# Shaping a minibinder against human methylmalonyl-CoA epimerase

The starting design is a helical minibinder of 72 residues, set against a strand, a short helix and neighbouring loops of human mitochondrial methylmalonyl-CoA epimerase. All structures and outcomes here are computed predictions, plausible but untested by experiment.

Target: QVTGSVWNLGRLNHVAIAVPDLEKAAAFYKNILGAQVSEAVPLPEHGVSVVFVNLGNTKMELLHPLGRDSPIAGFLQKNKAGGMHHICIEVDNINAAVMDLKKKKIRSLSEEVKIGAHGKPVIFLHPKDCGGVLVELEQA

Starting design: NEEEDEEDDEIAAQMSEKMARAMVRYAEMMMKEGKSPGSARLARRMLRILRKYVKKNPNNKRVRRMLRKAEQ

Predicted structure:
Amino acid sequence: QVTGSVWNLGRLNHVAIAVPDLEKAAAFYKNILGAQVSEAVPLPEHGVSVVFVNLGNTKMELLHPLGRDSPIAGFLQKNKAGGMHHICIEVDNINAAVMDLKKKKIRSLSEEVKIGAHGKPVIFLHPKDCGGVLVELEQA
Amino acid sequence: NEEEDEEDDEIAAQMSEKMARAMVRYAEMMMKEGKSPGSARLARRMLRILRKYVKKNPNNKRVRRMLRKAEQ
């Protein structure tokens, strides 16, 4: 039971960057900055293609819209050059975190925890309650 | 559903071999890590798209072999 349970914030899992040109962005991190960069992976269930930039202690995710109703299409329309879309922070007990944050009147973007792009339970918090930052919590 | 199937077909038609290989590896990782219904659903959609890719690219034996191993 998660009511009144303790939960702890963990590591920064990733910083997500929405980009208008995935290949060009990946090349910058790989060839100019010298980062370890993955091939692009289509993630249709989440409406994005992703390139992982491995930094050791965390990673960056370069995101580009995929499919007809991408959740980042609006962001790119407003930010045509791209930009930081969200941060993802791990939690050790996402259900406890959700109950506690709801009690504290922190809004989430969905009623329920969902399965994120990494196959783990996630939830996004409303940026107005998070200092203007779109925060994703992901079960560690 | 029909809308999702059309989208999957379009994605398969536009994937490069490198993207297909990366997707196989990602799906394989998800099947190994996540035994949850949600992780299985994500892996199943990726595998569905990869099967469409193999059908559209019958000469690409590498991706076909990787997909068979991932589905074992």

The binder's second helix lays Ala22, Met23 and Tyr26 over a nonpolar stretch of the target, Val41 to Pro44. Its acidic first helix faces target Arg68, while its third brings arginines to target Glu45. Each variant is made from, and compared with, the best design so far, called the incumbent.

## 1. A22Y+G38Y

Binder Ala22 rests on target Val41, and Gly38, in the third helix, grazes target Ile115. The variant comes out far behind in the prediction. It finds no reliable placement, possibly because one or both sites lack room for an aromatic ring.

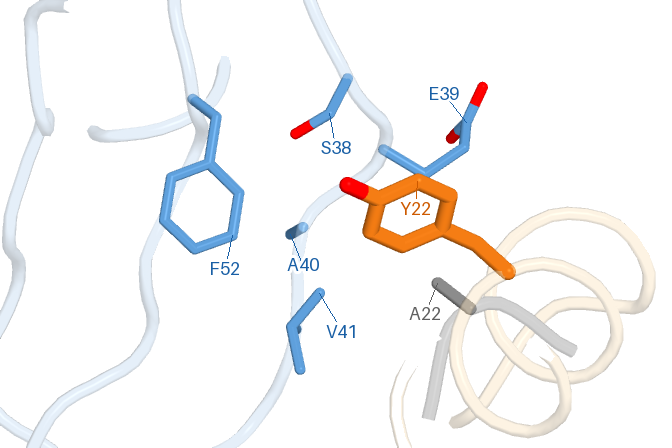
A22Y beside target Glu39, Val41 and Phe52, with the old side chain gray, the new one orange and target residues blue. The close-ups each come from a single predicted structure, whose polar contacts are dashed; the discussion ignores those that don't recur across predictions.

## 2. L42I+K69E

Binder Leu42 lies against target Glu45 and His46, while Lys69, in the fourth helix, has no lasting target contact. Predicted binding is improved, and both substitutions are carried forward. Ile42 keeps the same partners, and binder Met46 now meets target Leu43. Branching nearer the backbone may seat the third helix better, although K69E could also contribute.

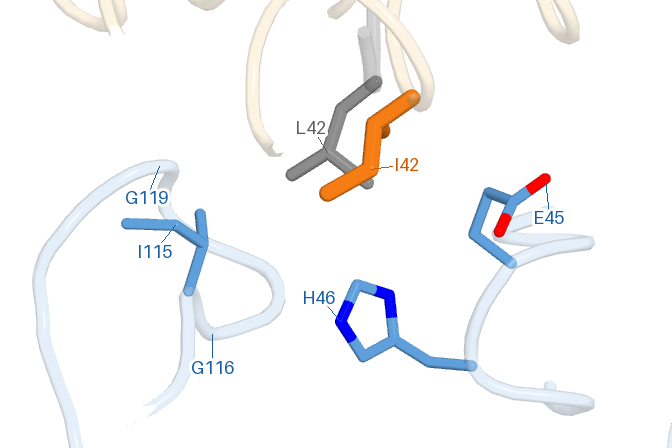
L42I beside target Glu45, His46 and Ile115.

## 3. M19E+S39A

Binder Met19 covers target Pro42, and binder Ser39 brushes target Ile115 and Gly119. This pair comes out ahead in the prediction and joins the incumbent. Glu19 still lies on the proline, Ala39 skims the glycine, and binder Ala22 regains contact with target Val41. Glutamate may preserve packing through its methylenes while tolerating solvent better, but the substitutions' effects cannot be separated.

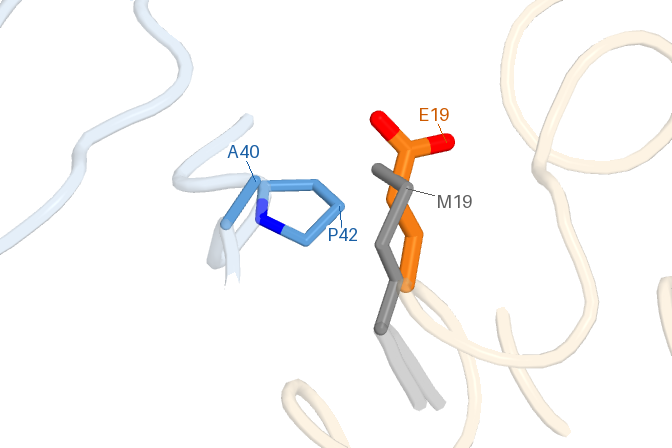
M19E beside target Ala40 and Pro42.

## 4. E3W+I42L

Binder Glu3 just reaches target Arg68, and binder Ile42 sits against target Glu45 and His46. Predicted binding is reduced. Trp3 adds little contact. Leu42 keeps its neighbours, but binder Ala22 and Met46 lose target Val41 and Leu43, respectively. Together with variant 2, this suggests that isoleucine supports the surrounding packing better than leucine.

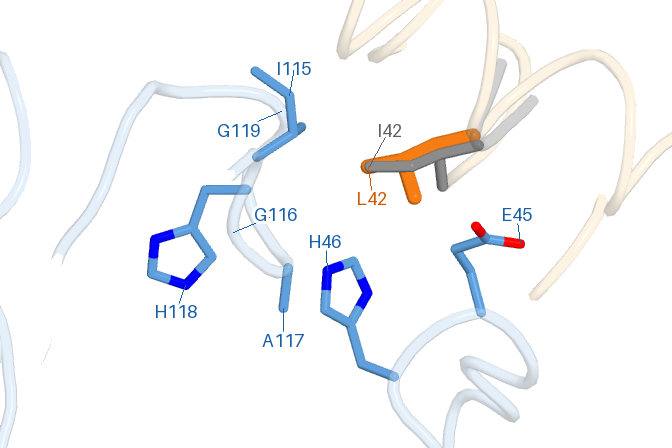
I42L beside target Glu45, His46 and Ile115 through Gly119.

## 5. A39L+R45K

Binder Ala39 lightly touches target Gly119. Binder Arg45 forms a salt bridge with target Glu45 and a hydrogen bond to the backbone of target Pro44. The prediction puts the variant behind. Leu39 settles on the glycine, but Lys45 merely leans on the proline, without the polar interactions. Lysine probably cannot reproduce the reach and hydrogen bonding of arginine's guanidinium group.

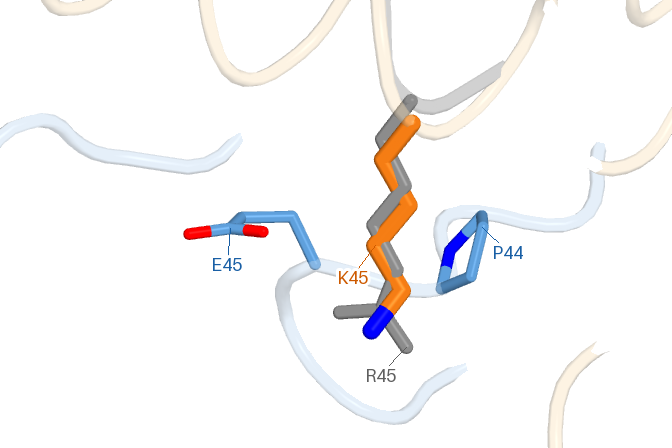
R45K beside target Pro44 and Glu45.

## 6. Y26L+R45L

Binder Tyr26 nestles among target Val41, Leu43 and Phe52 and hydrogen-bonds to the backbone of target Ala117. Binder Arg45 engages target Pro44 and Glu45. Predicted binding is greatly reduced. Leu26 hardly reaches the nonpolar patch, Leu45 retains only packing, and the binder shifts. Both leucines are shorter than the residues they replace and lack polar groups, which likely loosens both sites.

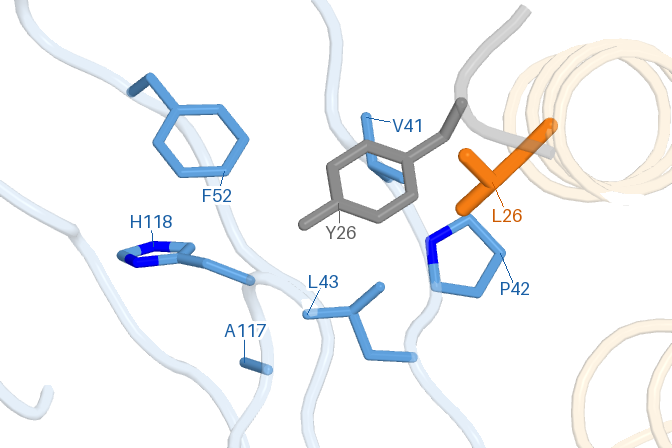
Y26L beside target Val41, Leu43, Phe52 and Ala117.

## 7. I11M+R45E

Ile11, in the binder's first helix, contacts target Pro44 and Leu66, while binder Arg45 pairs with target Glu45. The incumbent stays ahead in the prediction. Met11 keeps the same partners, but the new glutamate faces target Glu45, as does binder Asp8. Replacing attraction with repulsion is the likelier cause.

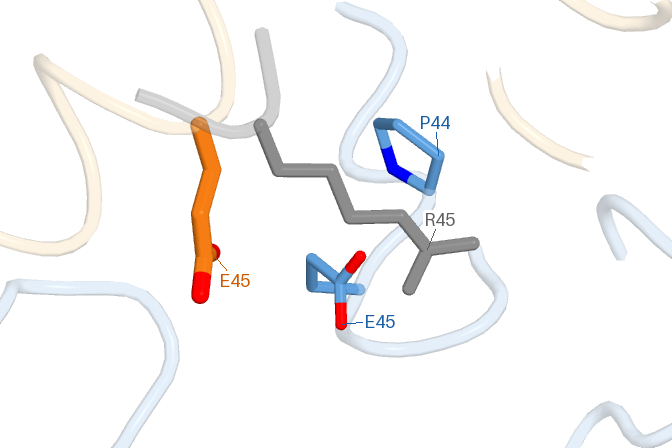
R45E beside target Pro44 and Glu45.

## 8. Y26H+I42R

Binder Tyr26 spans target Val41, Leu43, Phe52 and Ala117, and binder Ile42 adjoins target Glu45 and His46. The result is a large reduction in predicted binding. His26 preserves the backbone hydrogen bond but misses target Phe52. Arg42 adds hydrogen bonds to target His46 and the backbone of Ile115 and Gly116. These may not repay the lost ring packing or the cost of partly burying a charge.

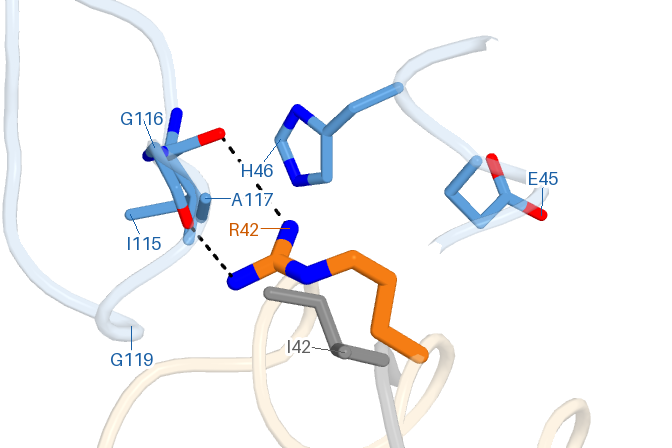
I42R beside target Glu45, His46, Ile115 and Gly116.

## 9. K18D+M30T

On the binder's second helix, Lys18 grazes target Glu39 and Met30 rests on target His118. The variant falls behind in the prediction. Asp18 brings a negative charge near the glutamate, and the short Thr30 loses the histidine. Either change could account for the decline.

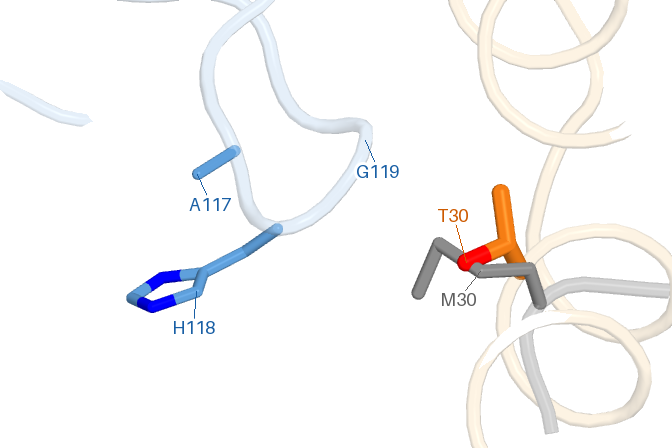
M30T beside target Ala117, His118 and Gly119.

## 10. E19M+M30R

Binder Glu19 lies on target Pro42, and binder Met30 on target His118. Predicted binding drops sharply. Met19 keeps the proline, while Arg30 contacts target His118 and Gly119 and hydrogen-bonds to the histidine's backbone. Elsewhere, binder Ala22 loses target Val41 and binder Glu10 loses target Arg68. The local contacts do not explain so large a drop.

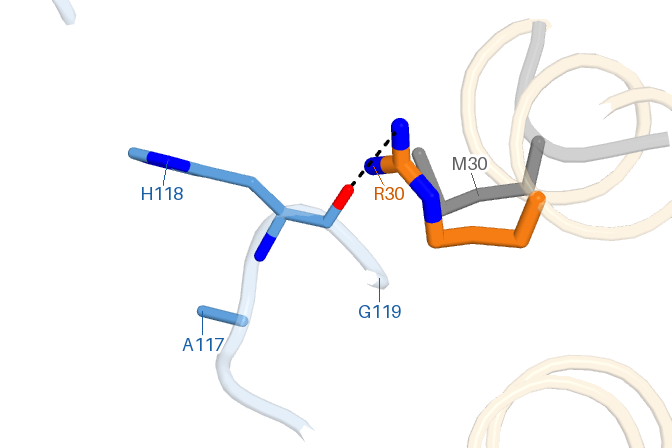
M30R beside target Ala117, His118 and Gly119.

## 11. E6Q+E10Q

Binder Glu6 and Glu10 form salt bridges with target Arg68. Predicted binding is essentially unchanged, and the incumbent stays. Neither glutamine holds a target contact, but binder Glu3 and Glu7 take over the arginine. The first helix's acids appear able to stand in for one another. Binder Arg41 and Arg45 also lose their salt bridges to target Glu45, without evident net cost.

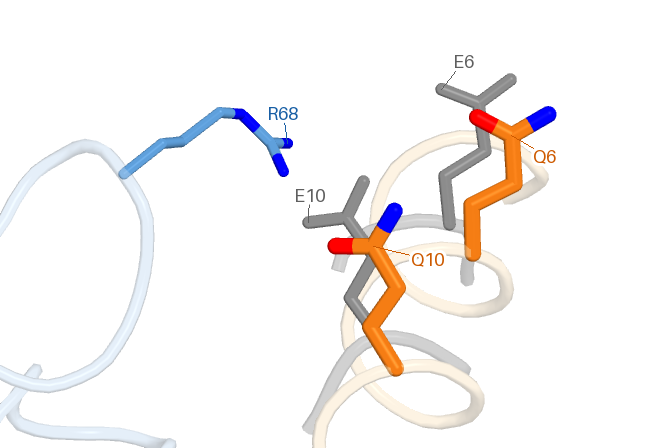
E6Q+E10Q beside target Arg68.

## 12. E7T+M23I

Binder Glu7 lies on target Gly67 and hydrogen-bonds to the backbone of target Arg68. Binder Met23 spans target Pro42 and Pro44. In the prediction, this variant trails by a wide margin. Thr7 gives up the loop contacts, Ile23 reaches only target Pro42, and binder Glu6 and Glu10 lose their salt bridges. Both replacements may be too short for their sites.

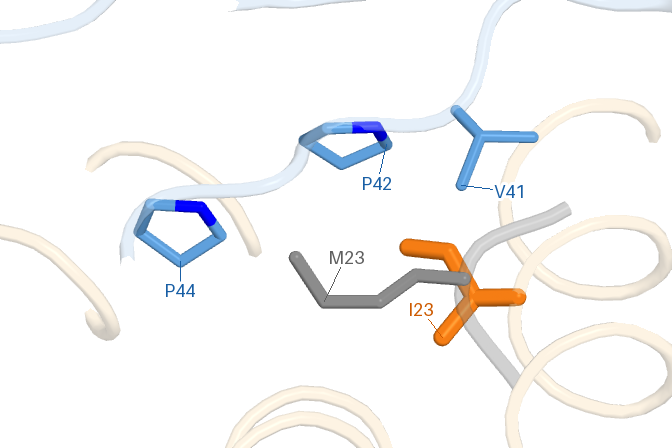
M23I beside target Val41, Pro42 and Pro44.

## 13. K35A+V63A

Neither Lys35, in a binder loop, nor Val63, in the fourth helix, steadily touches the target. The prediction comes out about level, and neither substitution is kept here. The alanines also stay clear of the target, which suggests that these side chains matter little to recognition.

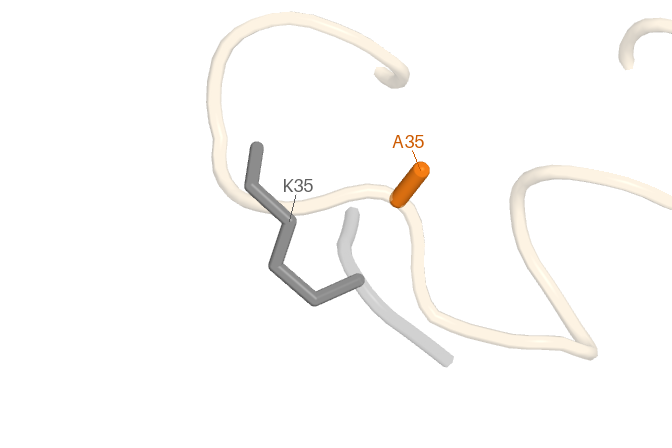
K35A, with no target residue near enough to be shown.

## 14. D9E+M23L

Binder Asp9 has no regular target partner, whereas binder Met23 covers target Pro42 and Pro44. Here predicted binding is reduced. Glu9 remains uninvolved, and Leu23, like isoleucine before it, loses target Pro44. Methionine's long, unbranched chain seems better suited to bridging the prolines.

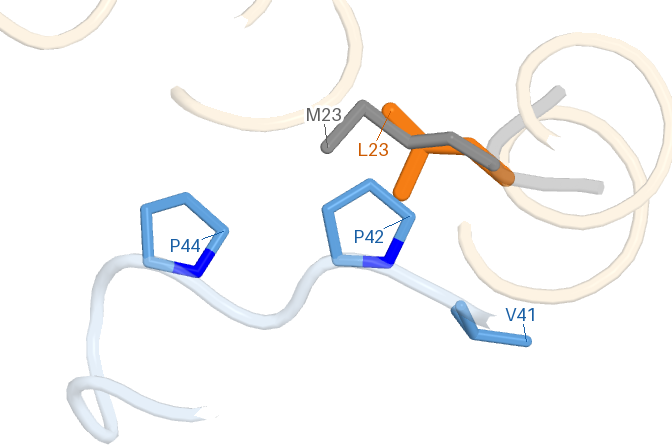
M23L beside target Val41, Pro42 and Pro44.

## 15. E6K+E7L+M23I

Binder Glu6 pairs with target Arg68, binder Glu7 holds that residue's backbone, and binder Met23 bridges the target prolines. The prediction places the variant far behind. Lys6 finds no partner, Leu7 meets target Pro44 and Gly67 without the hydrogen bond, and Ile23 again contacts only target Pro42. The added nonpolar contact apparently cannot offset these losses.

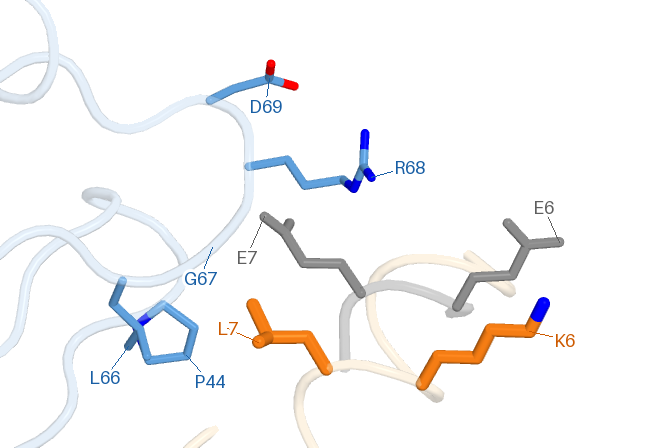
E6K+E7L beside target Pro44, Gly67 and Arg68.

## 16. E7D+M23W+M46F

Binder Glu7 contacts target Gly67 and Arg68, while binder Met23 and Met46 together cover target Pro42, Leu43 and Pro44. Predicted binding is much reduced. No dependable arrangement of the complex emerges. Rigid rings may overfill a space that flexible methionines fit, and the shorter Asp7 may add to the loss.

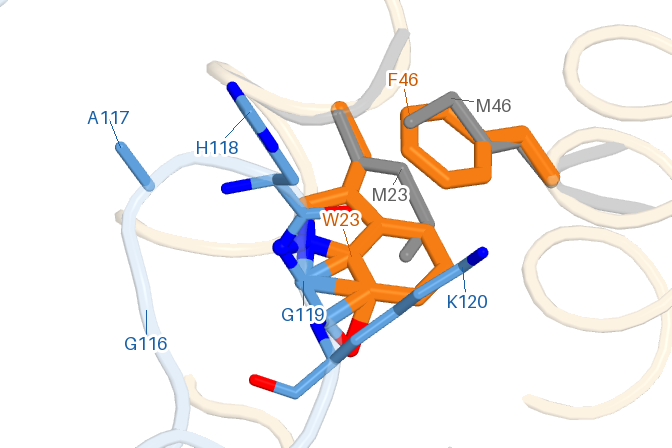
M23W+M46F near target Gly116 through Lys120, with the old binder superimposed on the new pose.

## 17. K32Q+I49V+V63A

Ile49, in the binder's third helix, touches target Pro44, while binder Lys32 and Val63 have no steady target partners. Predicted binding is slightly improved, making this the incumbent. Val49 keeps the proline contact with a smaller side chain, and Gln32 and Ala63 remain outside the interface. The contacts do not explain the small gain.

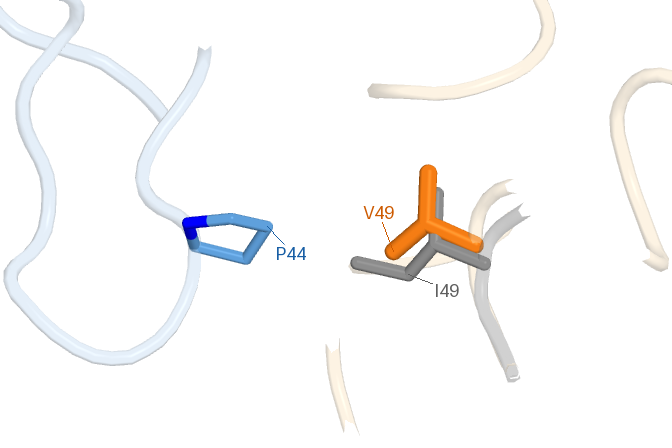
I49V beside target Pro44.

## 18. E3A+M31R+K56R

Binder Glu3, Met31 and Lys56, on successive helices, make no lasting contact with the target. The variant comes out behind in the prediction. The replacements make none either, and packing elsewhere even grows, so the interface offers no clear cause. A charge at position 31 might disturb the binder's own fold.

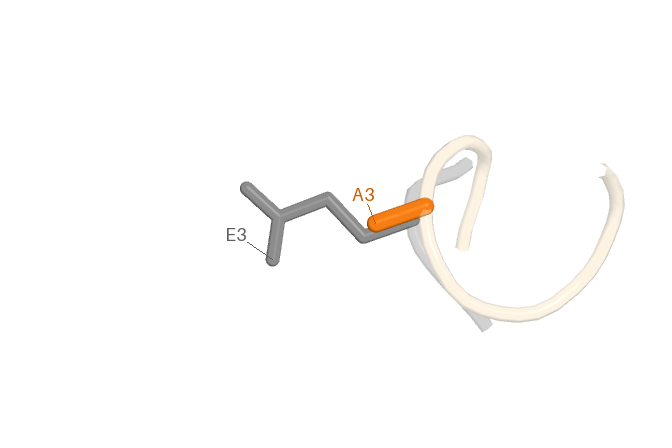
E3A, with no target residue close enough to draw.

## 19. E3A+A43I

Binder Glu3 and Ala43, the latter in the third helix, lack steady target contacts. Predicted binding is about the same, and the incumbent stands. Neither new residue engages the target, although binder Met23, Met30 and Met46 lose some packing. E3A thus appears tolerable, pointing tentatively to M31R or K56R for the previous decline.

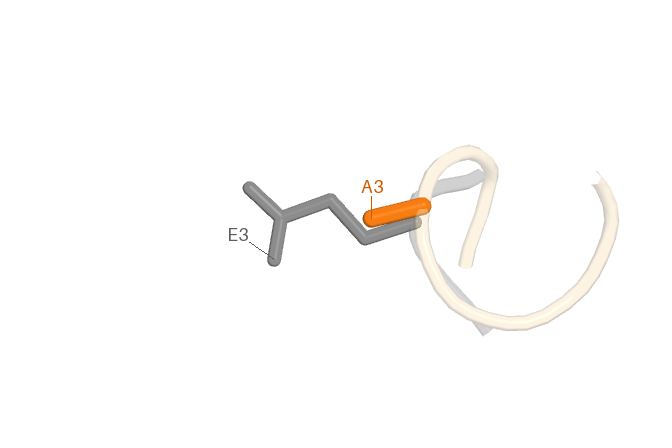
E3A, with no target residue within drawing range.

## What the target wants from a binder

The best design is variant 17, which carries M19E+K32Q+S39A+L42I+I49V+V63A+K69E. It comes out far ahead of the start in the prediction, with a confidently modelled interface.

Final design: NEEEDEEDDEIAAQMSEKEARAMVRYAEMMMQEGKSPGAARIARRMLRVLRKYVKKNPNNKRARRMLREAEQ

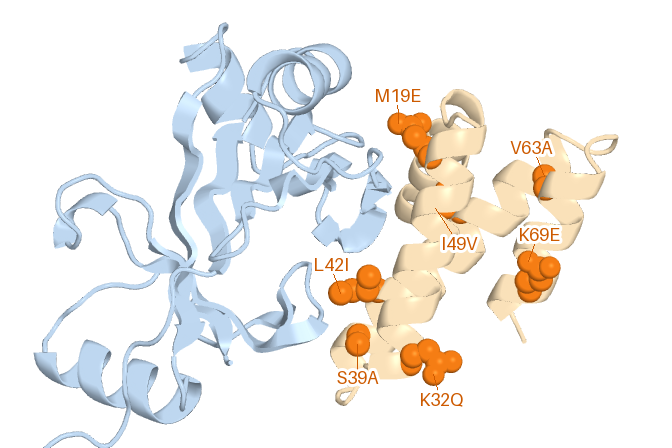
The final complex, with the target pale blue, the binder pale orange and side chains that differ from the start as orange spheres.

The predictions favor close nonpolar coverage of target Val41 to Pro44. On the binder, that means a small residue at 22, flexible methionines at 23 and 46, and valine or isoleucine at 49. Tyrosine at 26 adds a ring that reaches target Phe52 and a hydrogen bond to the backbone of target Ala117. Isoleucine at 42 and methionine at 30 suit target His46 and His118, respectively.

Around this core, the favored binder has arginine at 45 for target Pro44 and Glu45, glutamate at 19 over target Pro42, and glutamate at 7 for the backbone of target Arg68, with nearby acids sharing that arginine's charge.

The predictions discourage bulky rings at binder positions 22, 23, 38 and 46, shorter side chains at 7, 23, 26 and 45, acids facing target Glu39 or Glu45, and arginine at 30 or 42, even where it adds hydrogen bonds. Because every variant combines substitutions, each of these preferences remains an inference.